# Editing a nanobody against a Cellvibrio protein

The target was the regulator of ribonuclease activity B domain-containing protein from Cellvibrio: MEFPNDDDGGLLQMLHEHGIDLTAPMDLEFGVHCPDEATALQIETALQAAGYKAHALYDEGDLEEGEVMTAENEESWPFWAVVVFINMVPEYHEIQRIQAHLNELAGPLGGKSDGWGAVIE

The starting nanobody, numbered sequentially rather than by an antibody scheme, was: EVQLVESGGGLVQAGGSLRLSCAASGFTVSRSIMYWYRQAPGKQRVVVASIYTKGETEYSNSVKGRFTISRDNAKNTVYLQMNSLKPEDTAVYYCARKPLKRPPGGLHWGQGTQVTVSS

The two are predicted to dock like this:
Amino acid sequence: MEFPNDDDGGLLQMLHEHGIDLTAPMDLEFGVHCPDEATALQIETALQAAGYKAHALYDEGDLEEGEVMTAENEESWPFWAVVVFINMVPEYHEIQRIQAHLNELAGPLGGKSDGWGAVIE
Amino acid sequence: EVQLVESGGGLVQAGGSLRLSCAASGFTVSRSIMYWYRQAPGKQRVVVASIYTKGETEYSNSVKGRFTISRDNAKNTVYLQMNSLKPEDTAVYYCARKPLKRPPGGLHWGQGTQVTVSS
């Protein structure tokens, strides 16, 4: 199999190299980053109305006690998100279409599609 | 630091009941997606119950109607009430938390608690 040379193609390549059957349906998760709790709950409602299995949740982050948010530690910040759960064949163009559709629905509410992954276990 | 500590497992006769607890620290249960998984001897670990941030719940077909997931937000604790237990419910039960870090993948797991149902 050949995969596009971008983030989505790279993830598909990695799954393929780990022996995952990409021709069969599997459980995928798509993320939507949200600026706050109120927005996450609004986005959850909007995505559910569009037919998605979507649930808001909060990540407490990984900042140590006394550590403050800086540009250098952004990956450790706490944040709100909505996770979209989809069982599907992980086809590149459909994954791209879903991410665009999530942006279309969440963007006016302040959310942003924030990648996807496979549930391997 | 995330920690999940399960308790309440044990030996029970078929038809009996047990209540499992999962005491959580390092995160807020009411803002999280929480699961109970089980692993029977020689089998894969599988989800049996889920509770979502708004409190919605979901169950596998094998336990629906017999098991109830719930939480106590003030105690930061998740529960699994198991009624009408069957020998096939014998397993190690794990509490799990859905993390948000990229890439998506593994769950945060507790150490598990053994449930044994005798016939």
């Amino acid at each position: 199999m050949e995969f596009p040379n971008d983030d989505d193609g790279g993830l598909l390549q990695m799954l393929h190299e780990h022996g995952i059957d990409l021709t069969a349906p599997m459980d995928l998760e798509f993320g939507v980053h949200c600026p706050d709790e109120a927005t996450a709950l609004q986005i959850e409602t909007a995505l559910q109305a569009a037919g998605y299995k979507a649930h808001a949740l909060y990540d407490e982050g990984d900042l140590e006690e006394g550590e403050v948010m800086t540009a250098e530690n952004e990956e450790s910040w706490p944040f709100w998100a909505v996770v979209v759960f989809i069982n599907m064949v992980p086809e590149y163009h459909e994954i791209q279409r879903i991410q665009a559709h999530l942006n279309e629905l969440a963007g006016p509410l302040g959310g942003k599609s924030d990648g996807w992954g496979a549930v391997i276990e | 630091e995330v920690q999940l500590v399960e308790s309440g497992g044990g030996l029970v006769q078929a038809g009996g009941s047990l209540r499992l607890s999962c005491a959580a620290s390092g995160f807020t249960v009411s803002r999280s997606i929480m699961y109970w998984y089980r692993q029977a001897p020689g089998k894969q670990r599988v989800v049996v119950a889920s509770i979502y941030t708004k409190g919605e719940t979901e169950y596998s077909n094998s336990v629906k109607g017999r098991f109830t997931i719930s939480r106590d937000n003030a105690k930061n604790t998740v529960y699994l009430q198991m009624n009408s237990l069957k020998p096939e419910d014998t397993a190690v039960y794990y509490c799990a938390r859905k993390p948000l870090k990229r890439p998506p993948g593994g769950l945060h797991w507790g150490q598990g608690t053994q449930v044994t149902v005798s016939s």

All structures and binding effects here were computed, and only experiments could confirm them.

## Round 1: Y52->W

For Y52->W, in CDR2, we computed far weaker binding. The tyrosine had done two jobs, hydrogen-bonding to target K53 and resting against target H55. With tryptophan, the model found no reliable placement for the binder, so we had no new contacts to inspect. Perhaps the larger ring, lacking the hydroxyl, could not fill both roles. The starting design remained our template, the best design so far.

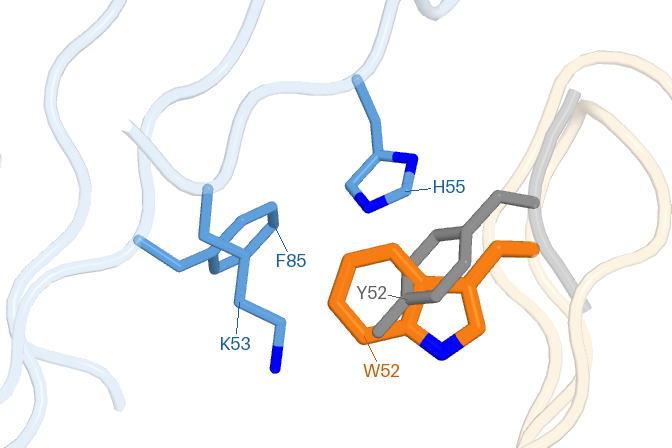
Y52->W beside target K53, H55 and F85, with the old side chain gray, the new one orange and target residues blue. Only one of the repeated predictions is pictured each time, with dashes for its possible hydrogen bonds; the text follows the consensus of the predictions, so the two can differ.

## Round 2: S32->D

The S32->D variant, edited in CDR1, was predicted to be a much weaker binder than the template. Serine and aspartate both only grazed target L57 and Y58, so the contacts did not explain the drop. An added negative charge may have been unwelcome near such an acidic target. We kept serine.

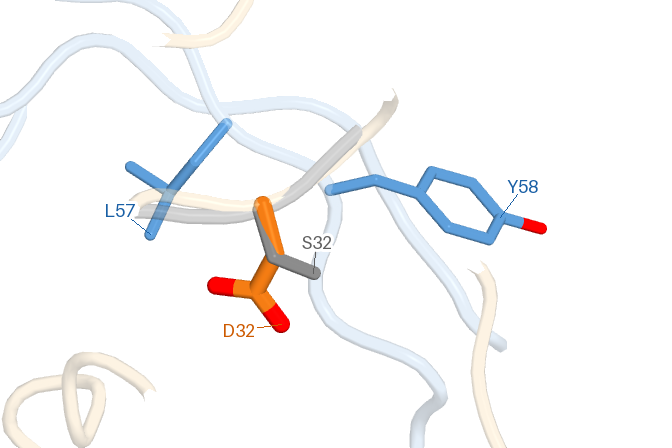
S32->D next to target L57 and Y58.

## Round 3: E56->L

E56->L, in CDR2, came out as strongly affinity-reducing in the model. The glutamate had hydrogen-bonded to target H55, whereas leucine, whose side chain cannot form such a bond, hardly met it. One reading was that a greasy group sat poorly at this polar spot. The template stayed as it was.

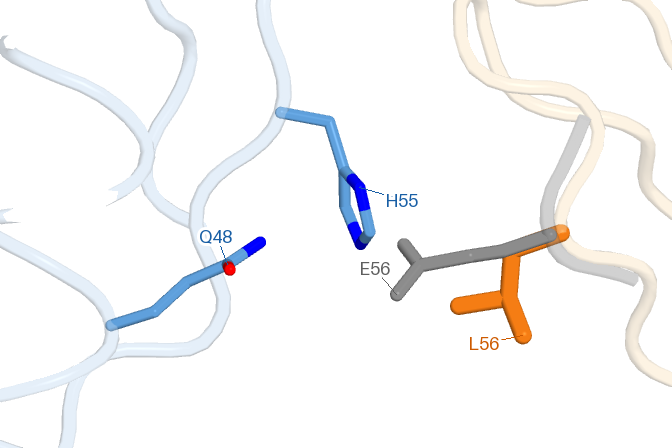
E56->L with target Q48 and H55.

## Round 4: R31->A

Our calculations indicated that R31->A, in CDR1, heavily disfavored complex formation. Yet alanine preserved the backbone-to-backbone hydrogen bond with target Y58 and still lay against target Y58 and W80. The contacts therefore offered no clear cause, although a lone methyl group plausibly covered less of those rings than a longer side chain could. Arginine stayed.

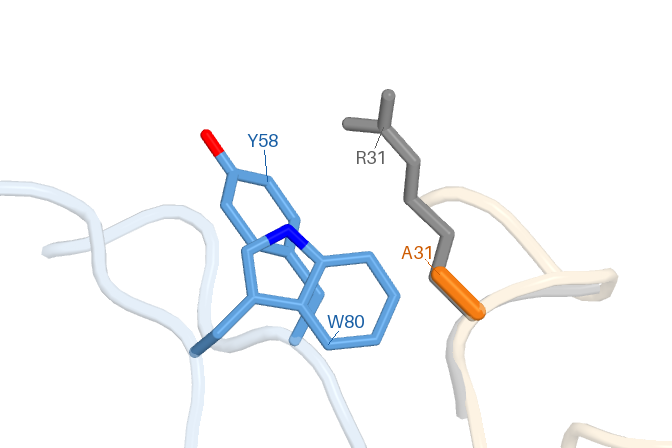
R31->A alongside target Y58 and W80.

## Round 5: P99->K

P99->K, in CDR3, was favorable for predicted binding. Proline had made no lasting contact with the target. Lysine lay against target D59, formed salt bridges with D59 and D62, and hydrogen-bonded to the backbone of G61. Elsewhere, binder K54 lost its packing against target L41, as did binder L100 against target A81.

A positive charge suited this acidic stretch, but removing proline could also have freed the backbone, and this edit alone could not separate those effects. The variant became the template.

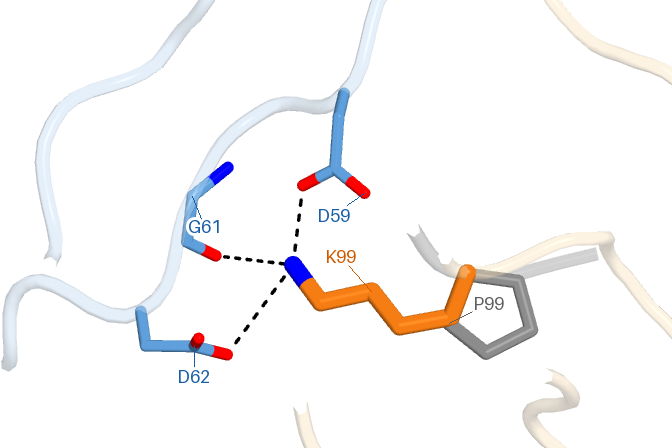
P99->K with target D59, G61 and D62.

## Round 6: I33->N

Computed binding became far weaker with I33->N. This CDR1 isoleucine had nestled against target L57 and F85. Asparagine kept only L57, although binder K54 regained its contact with target L41. The likely cost was putting a polar amide on a hydrophobic patch, where it would shed water and get little in return. We dropped the edit.

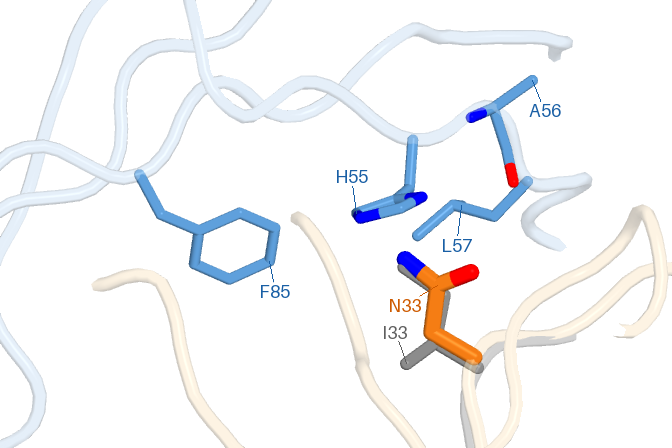
I33->N among target H55, A56, L57 and F85.

## Round 7: K99->Y

Built from the template, the K99->Y variant was predicted to be neither clearly stronger nor weaker. Tyrosine gave up lysine's salt bridges and hydrogen bond and merely brushed target D59. Meanwhile, binder I33, T53 and K54 gained packing against target H55, W80 and L41, respectively.

Those gains may have compensated, or the earlier benefit may have come largely from removing proline. Either way, the salt bridges appeared dispensable. The template retained lysine.

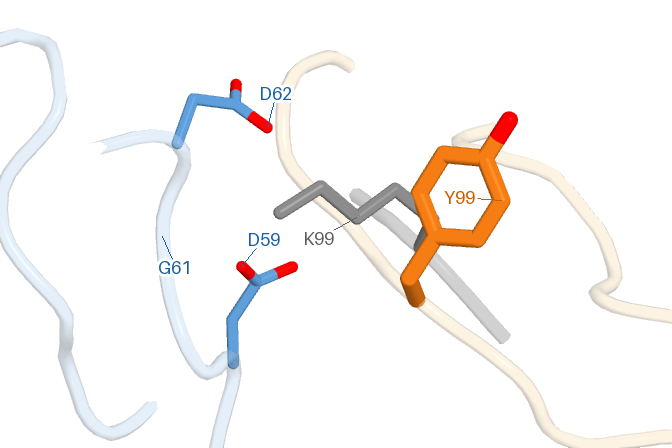
K99->Y near target D59, G61 and D62.

## Round 8: E56->S

The model marked E56->S as roughly affinity-neutral. In this template, binder E56 was already only skimming target H55, and serine did the same. Set beside the leucine result, this suggested that polarity mattered more than glutamate itself, though the two edits were made on different templates. We carried on with glutamate.

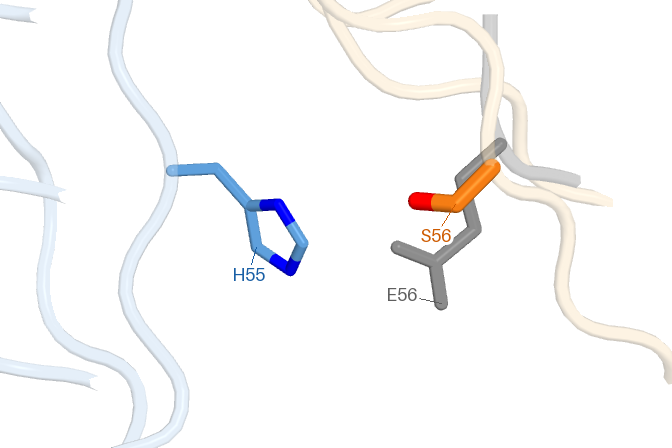
E56->S beside target H55.

## Round 9: E58->Q

By our calculations, E58->Q, in CDR2, disfavored the complex. The binder's glutamate had formed a salt bridge with target K53. Glutamine still reached that lysine, but through a hydrogen bond alone. Since the two side chains are nearly the same size, the lost charge was the probable cause. The edit was left behind.

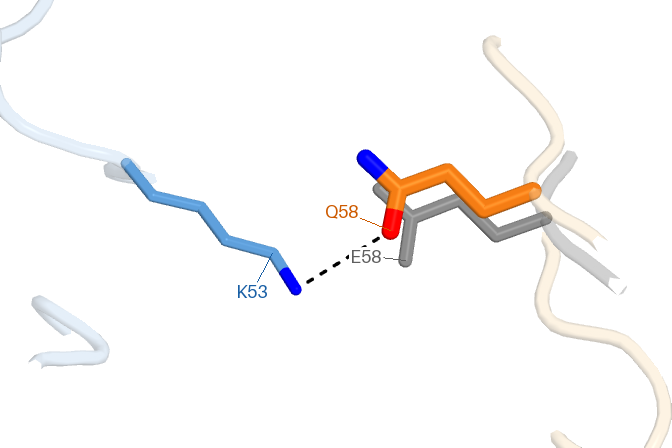
E58->Q with target K53.

## Round 10: K54->Y

K54->Y had no appreciable effect on predicted binding. This CDR2 lysine had leaned on target E44 and formed a salt bridge with it. Tyrosine instead hydrogen-bonded to target E37 and packed against target L41. It looked like an even trade on a surface offering both polar and hydrophobic partners. Lysine remained in the template.

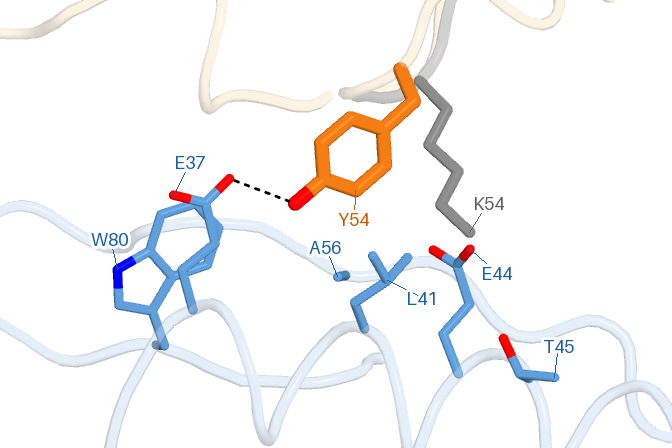
K54->Y among target E37, L41, E44, T45, A56 and W80.

## Round 11: E58->Y

For E58->Y, the computation gave much weaker binding. The salt bridge to target K53 disappeared, and tyrosine found no stable partner in its place. The series at binder position 58 now made chemical sense: a charge pair fared best, a neutral hydrogen bond worse, and no steady contact worst. We held on to glutamate.

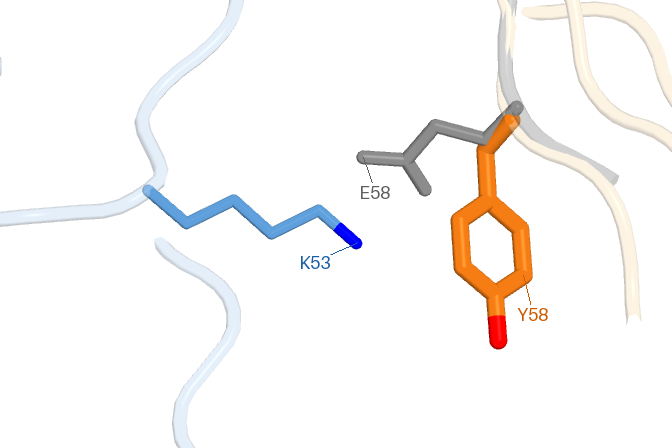
E58->Y shown with target K53.

## Round 12: R102->K

The R102->K variant was expected to bind about as well as the template. Both residues at this CDR3 position made only glancing contact with target E75, and the charge was conserved. Binder K101 gained hydrogen bonds to the backbones of target E75 and W77, and binder K54 gained packing against target L41, without any evident net benefit. The template was unchanged.

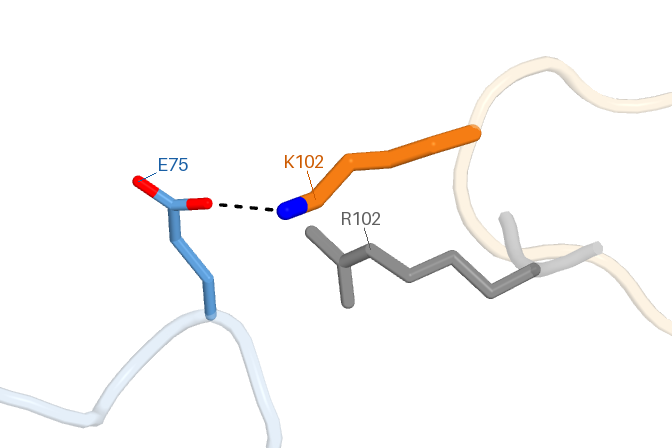
R102->K near target E75, with the old binder laid onto the new pose.

## Round 13: R31->Q

R31->Q registered as essentially neutral for predicted affinity. Like arginine, glutamine made the backbone hydrogen bond to target Y58 and lay against target Y58 and W80. Binder R97 gained a hydrogen bond to the backbone of target Y58, while the backbone of binder T28 lost its bond to target E60.

Given alanine's poor showing, position 31 seemed to need side-chain length more than positive charge. We continued with arginine.

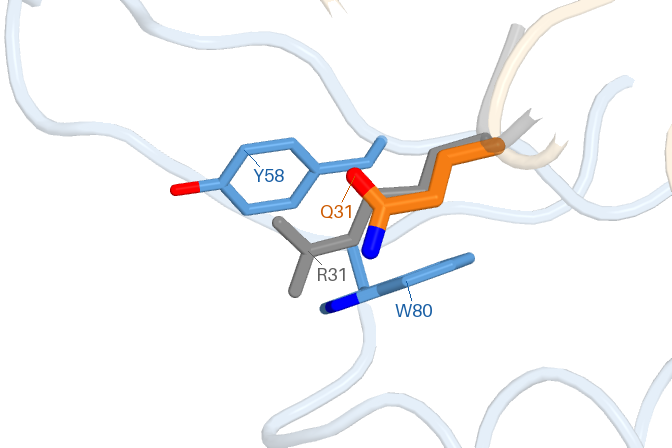
R31->Q beside target Y58 and W80.

## Round 14: R102->N

Our calculations found R102->N about neutral toward complex formation. Arginine's faint contact with target E75 gave way to a hydrogen bond from asparagine to target D62. Such a bond may add little when water can satisfy both groups equally well. Position 102 appeared tolerant of polar replacements, and the edit was not adopted.

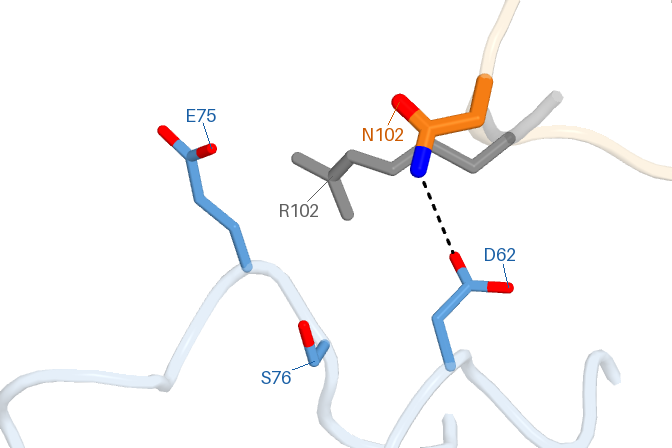
R102->N with target D62, E75 and S76.

## Round 15: P103->G

P103->G, in CDR3, had a favorable effect on modelled binding. Neither proline nor glycine touched the target consistently, but binder K101 gained packing against target D62. The benefit was therefore probably indirect, with a more flexible backbone letting neighboring residues settle. This variant, still carrying K99, became the template.

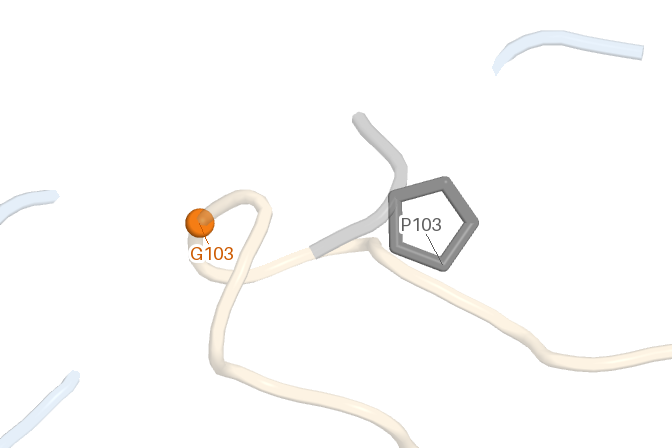
P103->G, with the old binder laid onto the new pose and no target residue close enough to draw.

## Round 16: P104->L

With P104->L, we computed weaker binding. This CDR3 proline had fitted against target E29, F30, G115 and W116. Leucine met target H18 and I120 instead, and the binder shifted its pose.

Binder K98 gained packing against target E29, while binder R102 formed a salt bridge with target D114 and rested on G115. However, binder K101 lost its packing against target D62, and the backbone of binder G105 lost its hydrogen bond to target E29. The compact ring apparently supported a fit that the new contacts could not replace, and proline stayed.

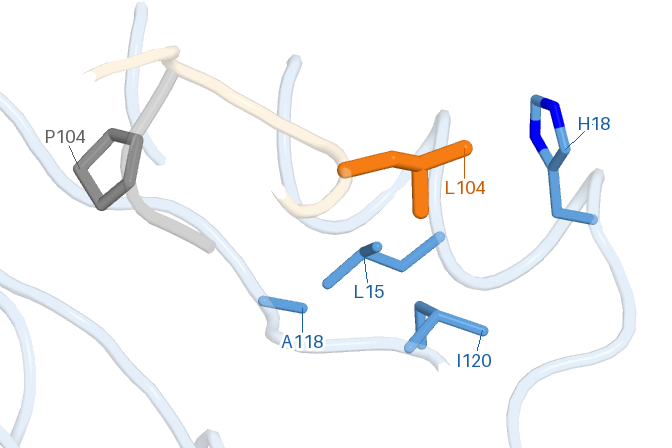
P104->L with target L15, H18, A118 and I120, the old binder laid onto the new pose.

## The final design: P99->K + P103->G

The best design carried P99->K + P103->G, had a confidently modelled interface, and was predicted to bind far better than the start.

Its sequence was: EVQLVESGGGLVQAGGSLRLSCAASGFTVSRSIMYWYRQAPGKQRVVVASIYTKGETEYSNSVKGRFTISRDNAKNTVYLQMNSLKPEDTAVYYCARKKLKRGPGGLHWGQGTQVTVSS

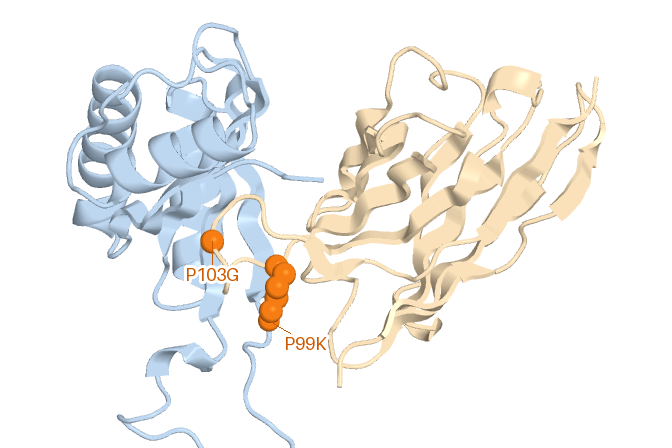
The final complex, with the target pale blue, the binder pale orange and the side chains that differ from the start as orange spheres.

## What this target wanted from a binder

The predictions favored hydrophobic cover for the target's strands: binder I33 on target L57 and F85, and binder L100 on target L57, F79 and V83. Binder position 31 bonded through its backbone to target Y58 and did best with a long side chain, arginine or glutamine, against Y58 and W80. Around target K53, the preferred binder residues were tyrosine at 52 and a negatively charged glutamate at 58.

In CDR3, the favored arrangement paired K98 with target E29 and set K99 and K101 along the acidic stretch from target D59 to D62, although tyrosine served about equally at 99. Proline depended on its setting: replacing it helped predicted binding at 99 and 103, where it had no steady contact, and hurt at 104, where it fitted against the target.

Binder positions 54 and 102 tolerated the alternatives tried, and 56 accepted serine. The predictions argued against shrinking 31 to alanine, putting an acid at 32, making 33 polar, enlarging 52 to tryptophan, placing leucine at 56 or 104, and removing the charge at 58.